Target, a carboxymuconolactone decarboxylase-like domain-containing protein from Bacilli: MSARFNLMKENAEVYATLGKLDTLGRESSIPKDLQELIKIYASSLNHCAFCIDMHTKEALENGETVQRVMGVNAWREAPFYTDKERVVLELVEEVTFIHQHGVSDAVYSELEKHYGEKEIGELYLLITTINAYNRLGVMSRLQPKVDK

Starting design, a 93-residue minibinder: NERIRELEKELEDDQEALPLWQALYGKAVVEYKVKKKAAEGAGGEEGERLMAEAEIFRKADVLEAARSIKFLAKTIADLKEDIAEEKEKAANQ

In silico complex, binder last:
Amino acid sequence: MSARFNLMKENAEVYATLGKLDTLGRESSIPKDLQELIKIYASSLNHCAFCIDMHTKEALENGETVQRVMGVNAWREAPFYTDKERVVLELVEEVTFIHQHGVSDAVYSELEKHYGEKEIGELYLLITTINAYNRLGVMSRLQPKVDK
Amino acid sequence: NERIRELEKELEDDQEALPLWQALYGKAVVEYKVKKKAAEGAGGEEGERLMAEAEIFRKADVLEAARSIKFLAKTIADLKEDIAEEKEKAANQ
Repeated sequence: MSARFNLMKENAEVYATLGKLDTLGRESSIPKDLQELIKIYASSLNHCAFCIDMHTKEALENGETVQRVMGVNAWREAPFYTDKERVVLELVEEVTFIHQHGVSDAVYSELEKHYGEKEIGELYLLITTINAYNRLGVMSRLQPKVDK
Repeated sequence: NERIRELEKELEDDQEALPLWQALYGKAVVEYKVKKKAAEGAGGEEGERLMAEAEIFRKADVLEAARSIKFLAKTIADLKEDIAEEKEKAANQ
């Protein structure tokens, strides 16, 4: 099964613009391990196999554990995440499914206990950018390489 | 072989994308050099501010294009390897 379209070829400028958002997120003040958890969790919620494969591999190469990577889809039941990480994972869920309930006052109030407005803007950027990539990957049927 | 044709199409697409991204990279490098030179010429607090802006541009534009070129180069190499393996399998049937 081949990809439906290749955005890097068909509209390089659009893809480059999305890449600039990704770069700004990577250069934010948000810790790298939390950035990867955000990307893995959002990609799992959106069922983007390419994105899950890529971000899982990157996280493990940068020292993340299989336990934390695999546990992120059940983070509420797992003792592997800090309070700061847990509020962000809940935010990822609410922003990804924004149509259901928006972002609850409870989650936003807890977020403010841990982050200032600049950091909240950086979390917004990380979450929305990975969601945009997830939609591209699923819509275009981008396939991860099967490891040998 | 349908699998081989699919992989060859993907290879062709990435090979066609590569020069577009090389051009984007070249344009970004030129623009970065202009921004850096302006910052150096200004000096003082204004020069420091302009240098910080040039650094953001370098990360967001130059670095992003470089990463995309690296990604395409790796994908092209992987596709060539996969095509060779599939042709080997087909020849042994």

The site is mostly helical. The binder's first helix lies against the target's Met8, Lys9, Ala12, Tyr15 and Ala16, while its second runs past Lys20, Asp22, Thr23 and Glu27 and reaches Phe50 and Lys145. All structures and binding effects here are predictions from modelled interfaces, not measurements.

## Step 1: Position 20

Problem: The binder's Leu20 rests against target Ala12. Is Leu20→Lys likely to strengthen binding?

Solution: No, it is predicted to weaken it. Lysine hydrogen-bonds to the backbone of target Lys9 but leaves Ala12, and neighboring contacts with target Asn6, Met8 and Lys9 are lost. In this setting, the new bond apparently cannot repay those losses.

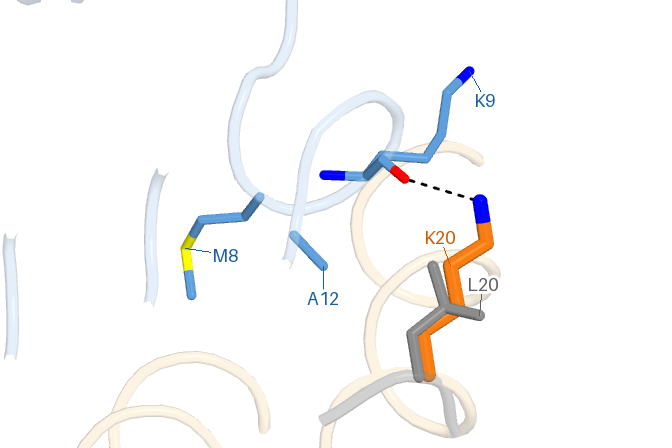
Leu20→Lys beside target Met8, Lys9 and Ala12, with the old side chain gray, the new one orange and the target's residues blue. Only one of the repeated predictions is pictured each time, with dashes for its possible hydrogen bonds; the text goes by what most predictions agree on, which may be fewer bonds.

## Step 2: Positions 6 and 85

Problem: The binder's Glu6 grazes target Ser2, and Glu85 forms a salt bridge with target Lys148. How would affinity compare after Glu6→Tyr and Glu85→Asp?

Solution: Predicted affinity is roughly unchanged. Tyr6 meets target Ala3 and hydrogen-bonds to the Gln143 backbone, and Asp85 keeps the bridge. These peripheral contacts may be too exposed to matter much.

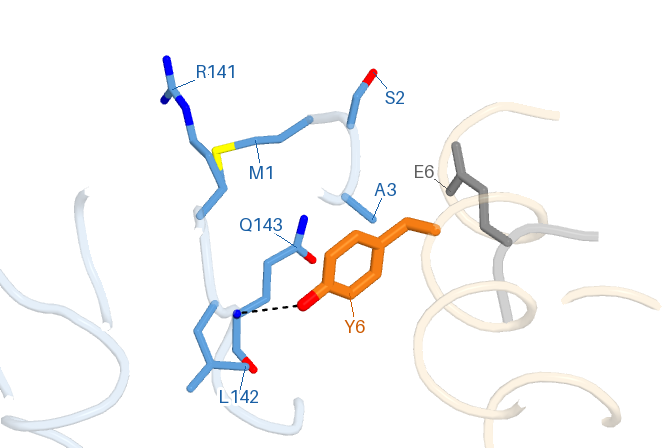
Glu6→Tyr near target Ser2, Ala3 and Gln143.

## Step 3: Position 17

Problem: The binder's Ala17 sits against target Met8 and Lys9. Does Ala17→Gly help or hurt?

Solution: It hurts predicted binding. Glycine only brushes Lys9. Removing the methyl group probably leaves a gap and makes the helix less stable.

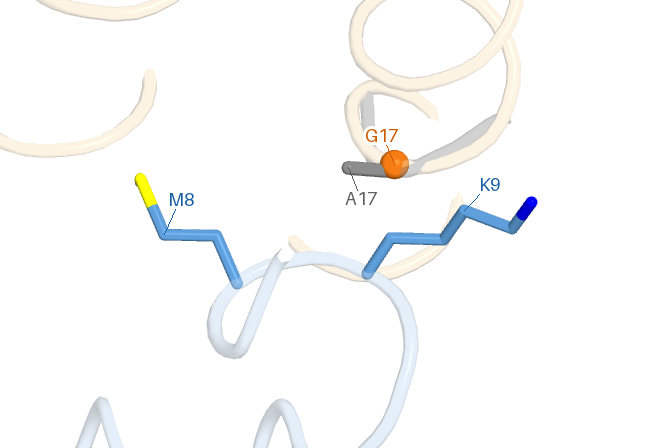
Ala17→Gly beside target Met8 and Lys9.

## Step 4: Position 85

Problem: The binder's Glu85 pairs with target Lys148. How would Glu85→Asp alone change engagement with the target?

Solution: Modelled engagement stays about the same. This time the shorter aspartate makes no lasting contact, suggesting that the bridge is dispensable.

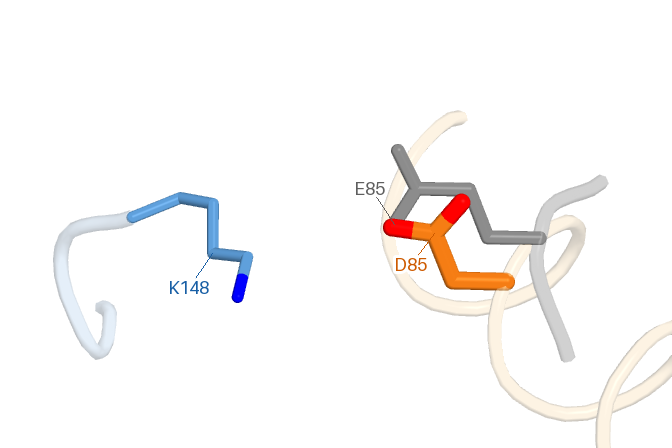
Glu85→Asp near target Lys148.

## Step 5: Positions 17 and 85

Problem: The binder's Ala17 contacts target Met8 and Lys9, and Glu85 pairs with Lys148. Are Ala17→Ser and Glu85→Asp together likely to strengthen binding?

Solution: No, they are predicted to weaken it. Ser17 retains only Lys9, Asp85 loses its bridge, and the binder's Asp13 and Asp14 let go of target Asn6. Since Glu85→Asp alone was neutral, serine is the likely cause. Like glycine, it seems a poor replacement for a nonpolar methyl beside Met8.

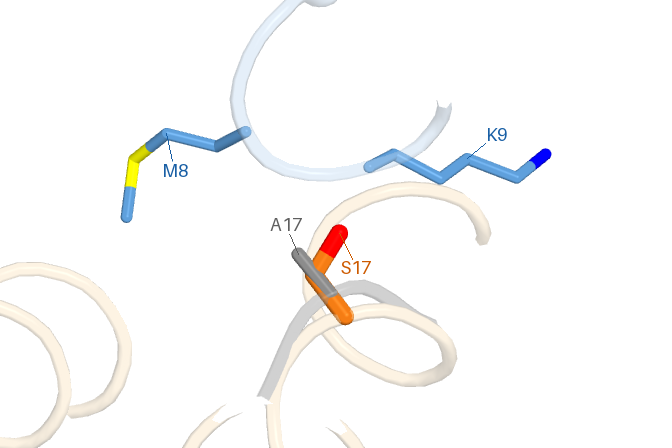
Ala17→Ser beside target Met8 and Lys9.

## Step 6: Position 10

Problem: The binder's Glu10 has no persistent target contact. Imagine the working design with only Glu10→Asp. How would its affinity compare?

Solution: Comparable affinity is predicted. Asp10 touches target Ser2 and hydrogen-bonds to the Ala3 backbone, but this end of the target may be too flexible to reward it.

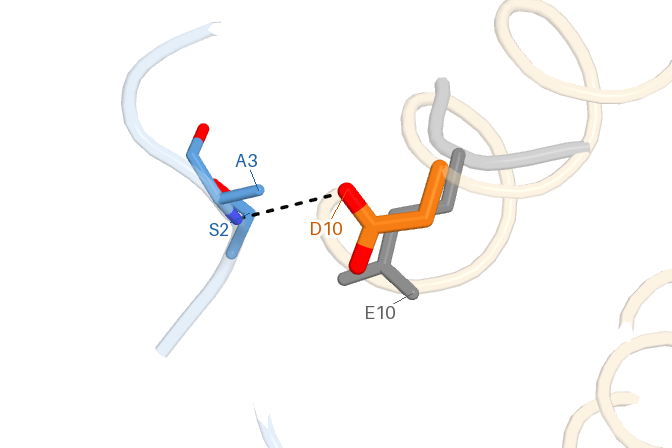
Glu10→Asp near target Ser2 and Ala3.

## Step 7: Positions 20 and 64

Problem: The binder's Leu20 touches target Ala12. Glu64 lies against target Gly19 and hydrogen-bonds to Thr23, close to the like-charged Asp22. Do Leu20→Phe and Glu64→Asp help or hurt?

Solution: Neither, by prediction. Phe20 reaches target Ala12 and Glu13, while Asp64 contacts Gly19 and Lys20 and keeps the Thr23 bond. The binder's Leu24 leaves Ala12, so gains and losses may cancel.

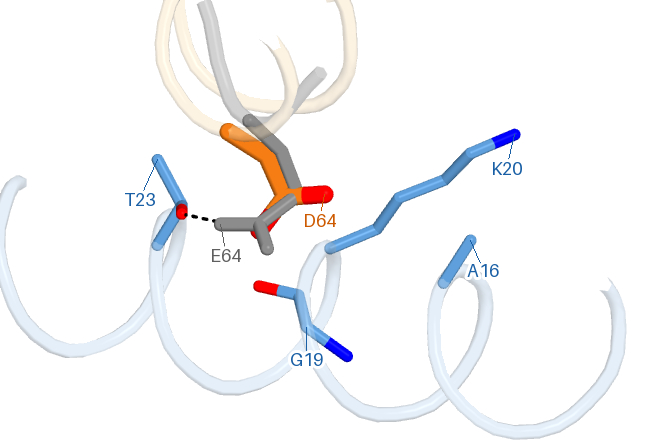
Glu64→Asp among target Ala16, Gly19, Lys20 and Thr23.

## Step 8: Position 64

Problem: The binder's Glu64 contacts target Gly19 and Thr23, near Asp22. How would Glu64→Gly change engagement?

Solution: It strengthens predicted engagement, and the substitution joins the working design. Glycine scarcely reaches Thr23, and the binder's Arg67 loses its hydrogen bond there, though Leu24 gains target Glu13. Removing an acidic side chain from a tight spot near Asp22 plausibly outweighs the lost bonds.

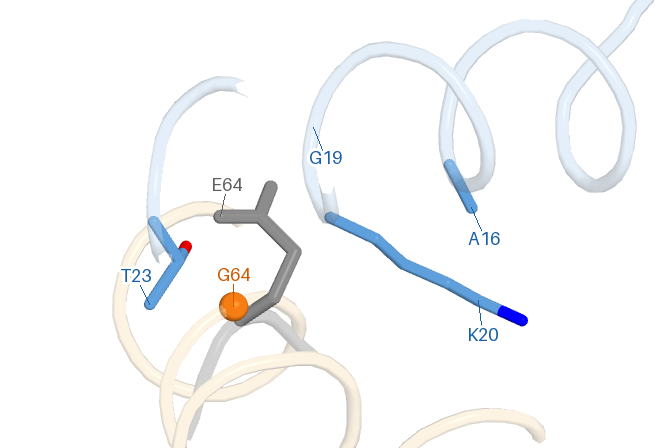
Glu64→Gly among target Ala16, Gly19, Lys20 and Thr23.

## Step 9: Positions 21 and 63

Problem: The binder's Trp21 nestles among target Met8, Ala12, Tyr15 and Ala16, hydrogen-bonding to the Met8 backbone. Leu63 skims target Thr23 and Glu27. Are Trp21→Glu and Leu63→Arg likely to strengthen binding?

Solution: No, predicted binding is far weaker. The binder can no longer be placed reliably, so its contacts are unknown. Putting a charge into the nonpolar patch at position 21 is a plausible cause, but the two substitutions cannot be separated.

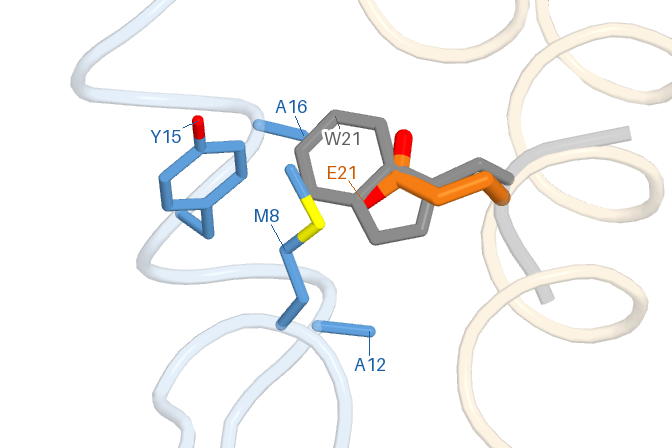
Trp21→Glu at target Met8, Ala12, Tyr15 and Ala16.

## Step 10: Position 21

Problem: The binder's Trp21 covers that same patch and bonds to the target's Met8 backbone. How would affinity compare with only Trp21→Phe?

Solution: Higher affinity is predicted, and Phe21 is carried forward. It keeps target Met8, Ala12, Tyr15 and Ala16 without the hydrogen bond, and the binder's Leu63 settles onto target Thr23. The smaller ring may simply fit better.

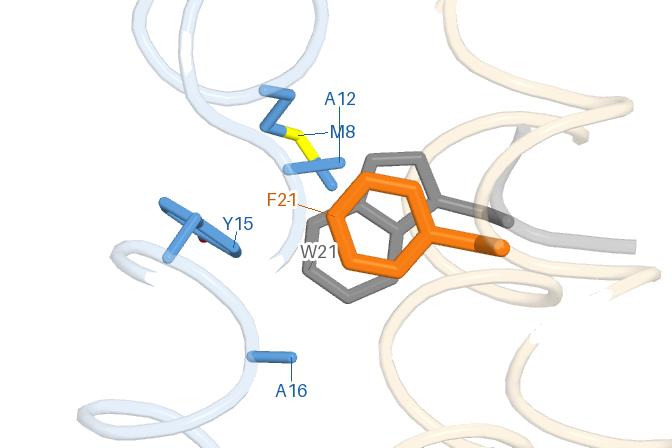
Trp21→Phe at target Met8, Ala12, Tyr15 and Ala16.

## Step 11: Position 21

Problem: The binder's Phe21 now spans target Met8, Ala12, Tyr15 and Ala16. Does Phe21→Leu help or hurt?

Solution: It hurts predicted binding greatly. Leucine holds only Tyr15, and the binder's Phe71 loses target Met8. Being nonpolar is apparently not enough here: the patch seems to need the breadth of an aromatic ring.

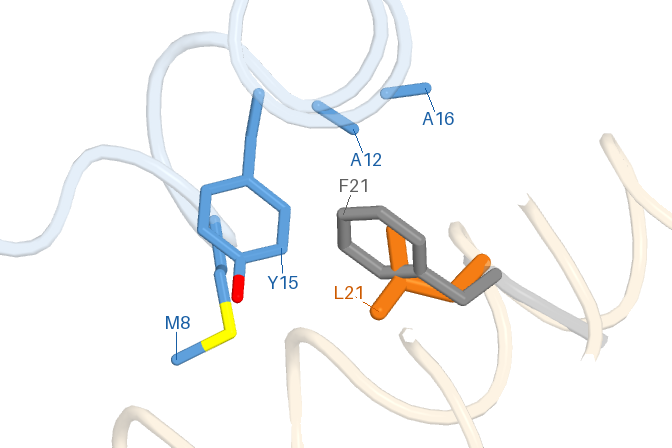
Phe21→Leu at target Met8, Ala12, Tyr15 and Ala16.

## Step 12: Positions 20 and 24

Problem: The binder's Leu20 now touches target Lys9 and Ala12, and Leu24 touches Ala12. How would Leu20→Lys with Leu24→Phe change engagement?

Solution: Modelled engagement strengthens, and both enter the working design. Lys20 bonds to the target's Lys9 backbone while keeping Ala12, and Phe24 spreads across Ala12, Glu13 and Ala16. The binder's second helix also gains backbone hydrogen bonds to target Thr23. Lysine alone was unfavorable in step 1, so the ring may supply the packing it lacked. However, positions 21 and 64 have changed since then, and Phe24 is untested alone.

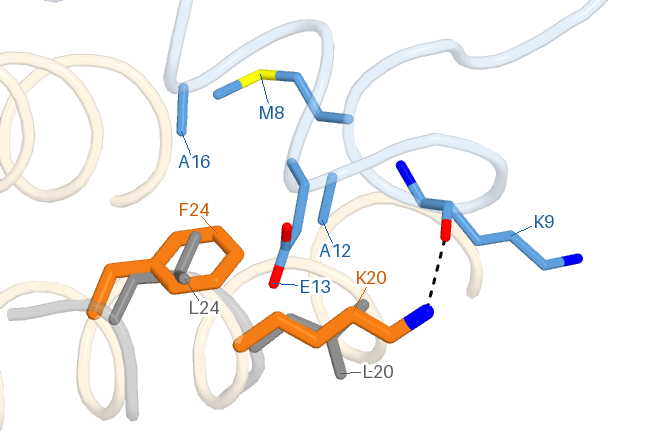
Leu20→Lys and Leu24→Phe beside target Lys9, Ala12, Glu13 and Ala16.

## Step 13: Position 59

Problem: The binder's Lys59 lies against target Glu27, and its backbone bonds to Thr23. Is Lys59→Ile likely to strengthen binding?

Solution: No, the prediction is neutral. Isoleucine keeps those contacts and adds packing against target Thr23 and Leu24. That gain may be offset as the binder's Ala60 loses its bond to Thr23 and Arg67 its bridge to target Glu58.

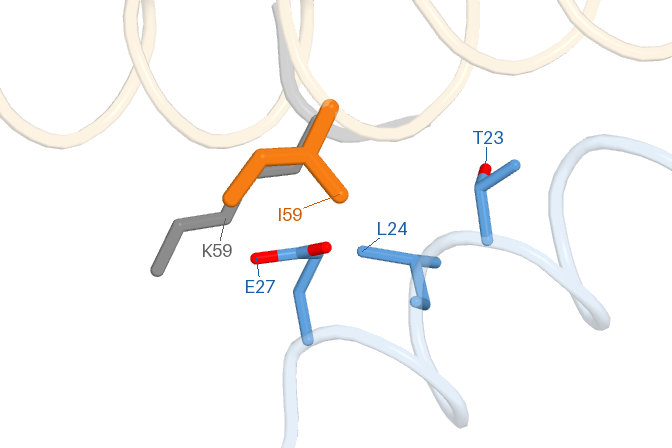
Lys59→Ile beside target Thr23, Leu24 and Glu27.

## Step 14: Position 14

Problem: The binder's Asp14 hydrogen-bonds to target Asn6. How would affinity compare after Asp14→Asn?

Solution: Predicted affinity is comparable. Asparagine makes only glancing contact with Asn6, which suggests that the original bond contributes little.

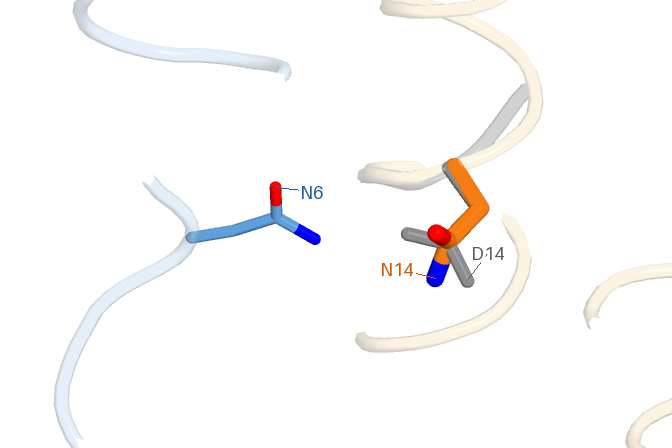
Asp14→Asn near target Asn6.

## Step 15: Position 82

Problem: The binder's Asp82 forms a salt bridge with target Lys145. Does Asp82→Glu help or hurt?

Solution: Neither, in the model. Glu82 hardly meets Lys145, but the binder's Asp78 and Glu81 pair with it instead. These neighboring acids appear to cover for one another.

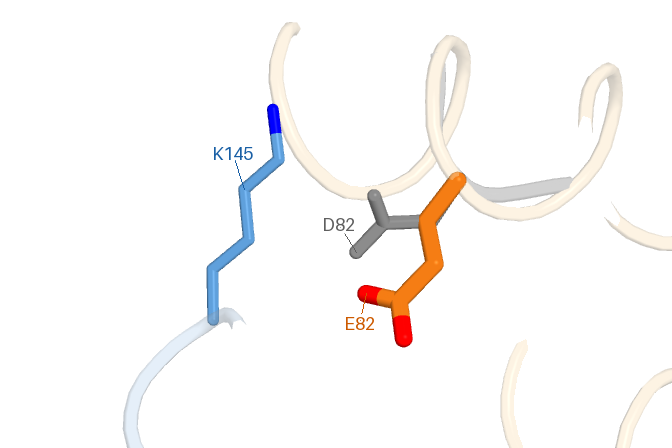
Asp82→Glu near target Lys145.

## Step 16: Positions 67 and 68

Problem: The binder's Arg67 forms salt bridges with target Asp22 and Glu58 and lies against Thr23 and the like-charged Arg26. Ser68 grazes target Met8 and Tyr15. How would Arg67→Asp with Ser68→Tyr change engagement?

Solution: Predicted engagement weakens sharply. Asp67 pairs with Arg26, and Tyr68 contacts target Met8, Tyr15, Ala16 and Gly19, hydrogen-bonding to backbone and to Tyr133. Yet the arginine's bridges disappear, as do the backbone bonds from the binder's Lys59 and Ala60 to Thr23. The charge reversal, a bulky ring wedging the helices apart, or both could be responsible.

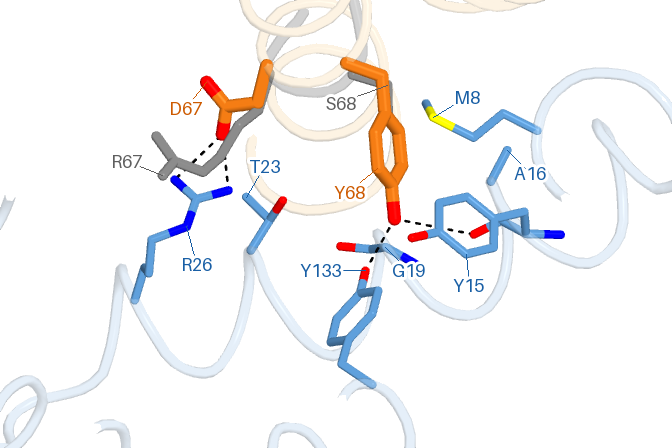
Ser68→Tyr and Arg67→Asp among target Met8, Tyr15, Gly19, Thr23, Arg26 and Tyr133.

## Step 17: Position 6

Problem: The binder's Glu6 just reaches target Ser2. Is Glu6→Val likely to strengthen binding?

Solution: No, it is predicted to be about neutral. Valine rests against Ser2, but as with tyrosine earlier, added contact at this edge seems to count for little.

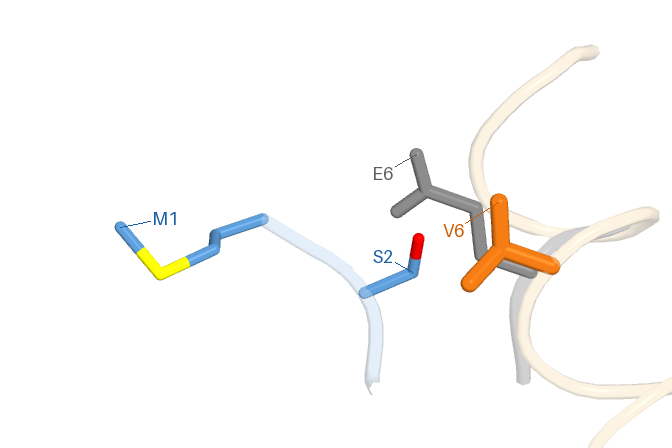
Glu6→Val near target Met1 and Ser2.

## What the target wants

The best design comes from step 12 and carries Leu20→Lys, Trp21→Phe, Leu24→Phe and Glu64→Gly. It is predicted to bind far better than the starting design, with a confidently modelled interface.

Final design: NERIRELEKELEDDQEALPKFQAFYGKAVVEYKVKKKAAEGAGGEEGERLMAEAEIFRKADVLGAARSIKFLAKTIADLKEDIAEEKEKAANQ

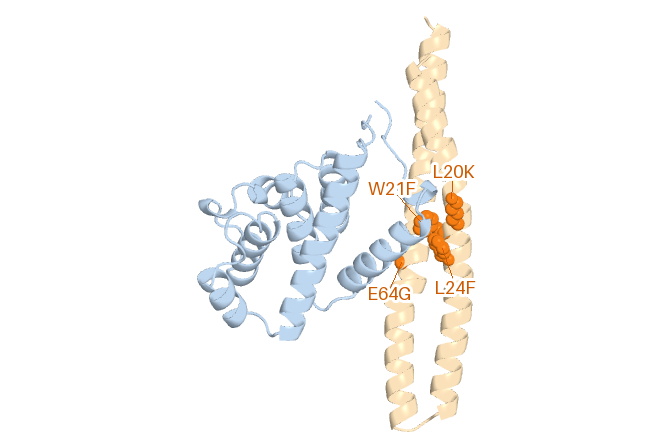
The whole final complex, with the target pale blue, the binder pale orange and the side chains that differ from the start as orange spheres.

The predictions favor a nonpolar core against the target's Met8, Ala12, Tyr15 and Ala16. Binder position 21 needs an aromatic ring, preferably phenylalanine, and position 17 prefers alanine to glycine or serine. Phe24 with Lys20 extends that core, while Phe71 and Leu72 meet target Met8 from the second helix.

Along that helix, the predictions favor glycine over an acid at binder position 64, near target Asp22, and keeping Arg67 with a small residue at 68. The substitutions tried at binder positions 6, 10, 14, 59, 82 and 85 make little predicted difference. Avoid leucine at 21 and lysine at 20 as a lone change to the starting design, as well as the pairs Glu21 with Arg63 and Asp67 with Tyr68.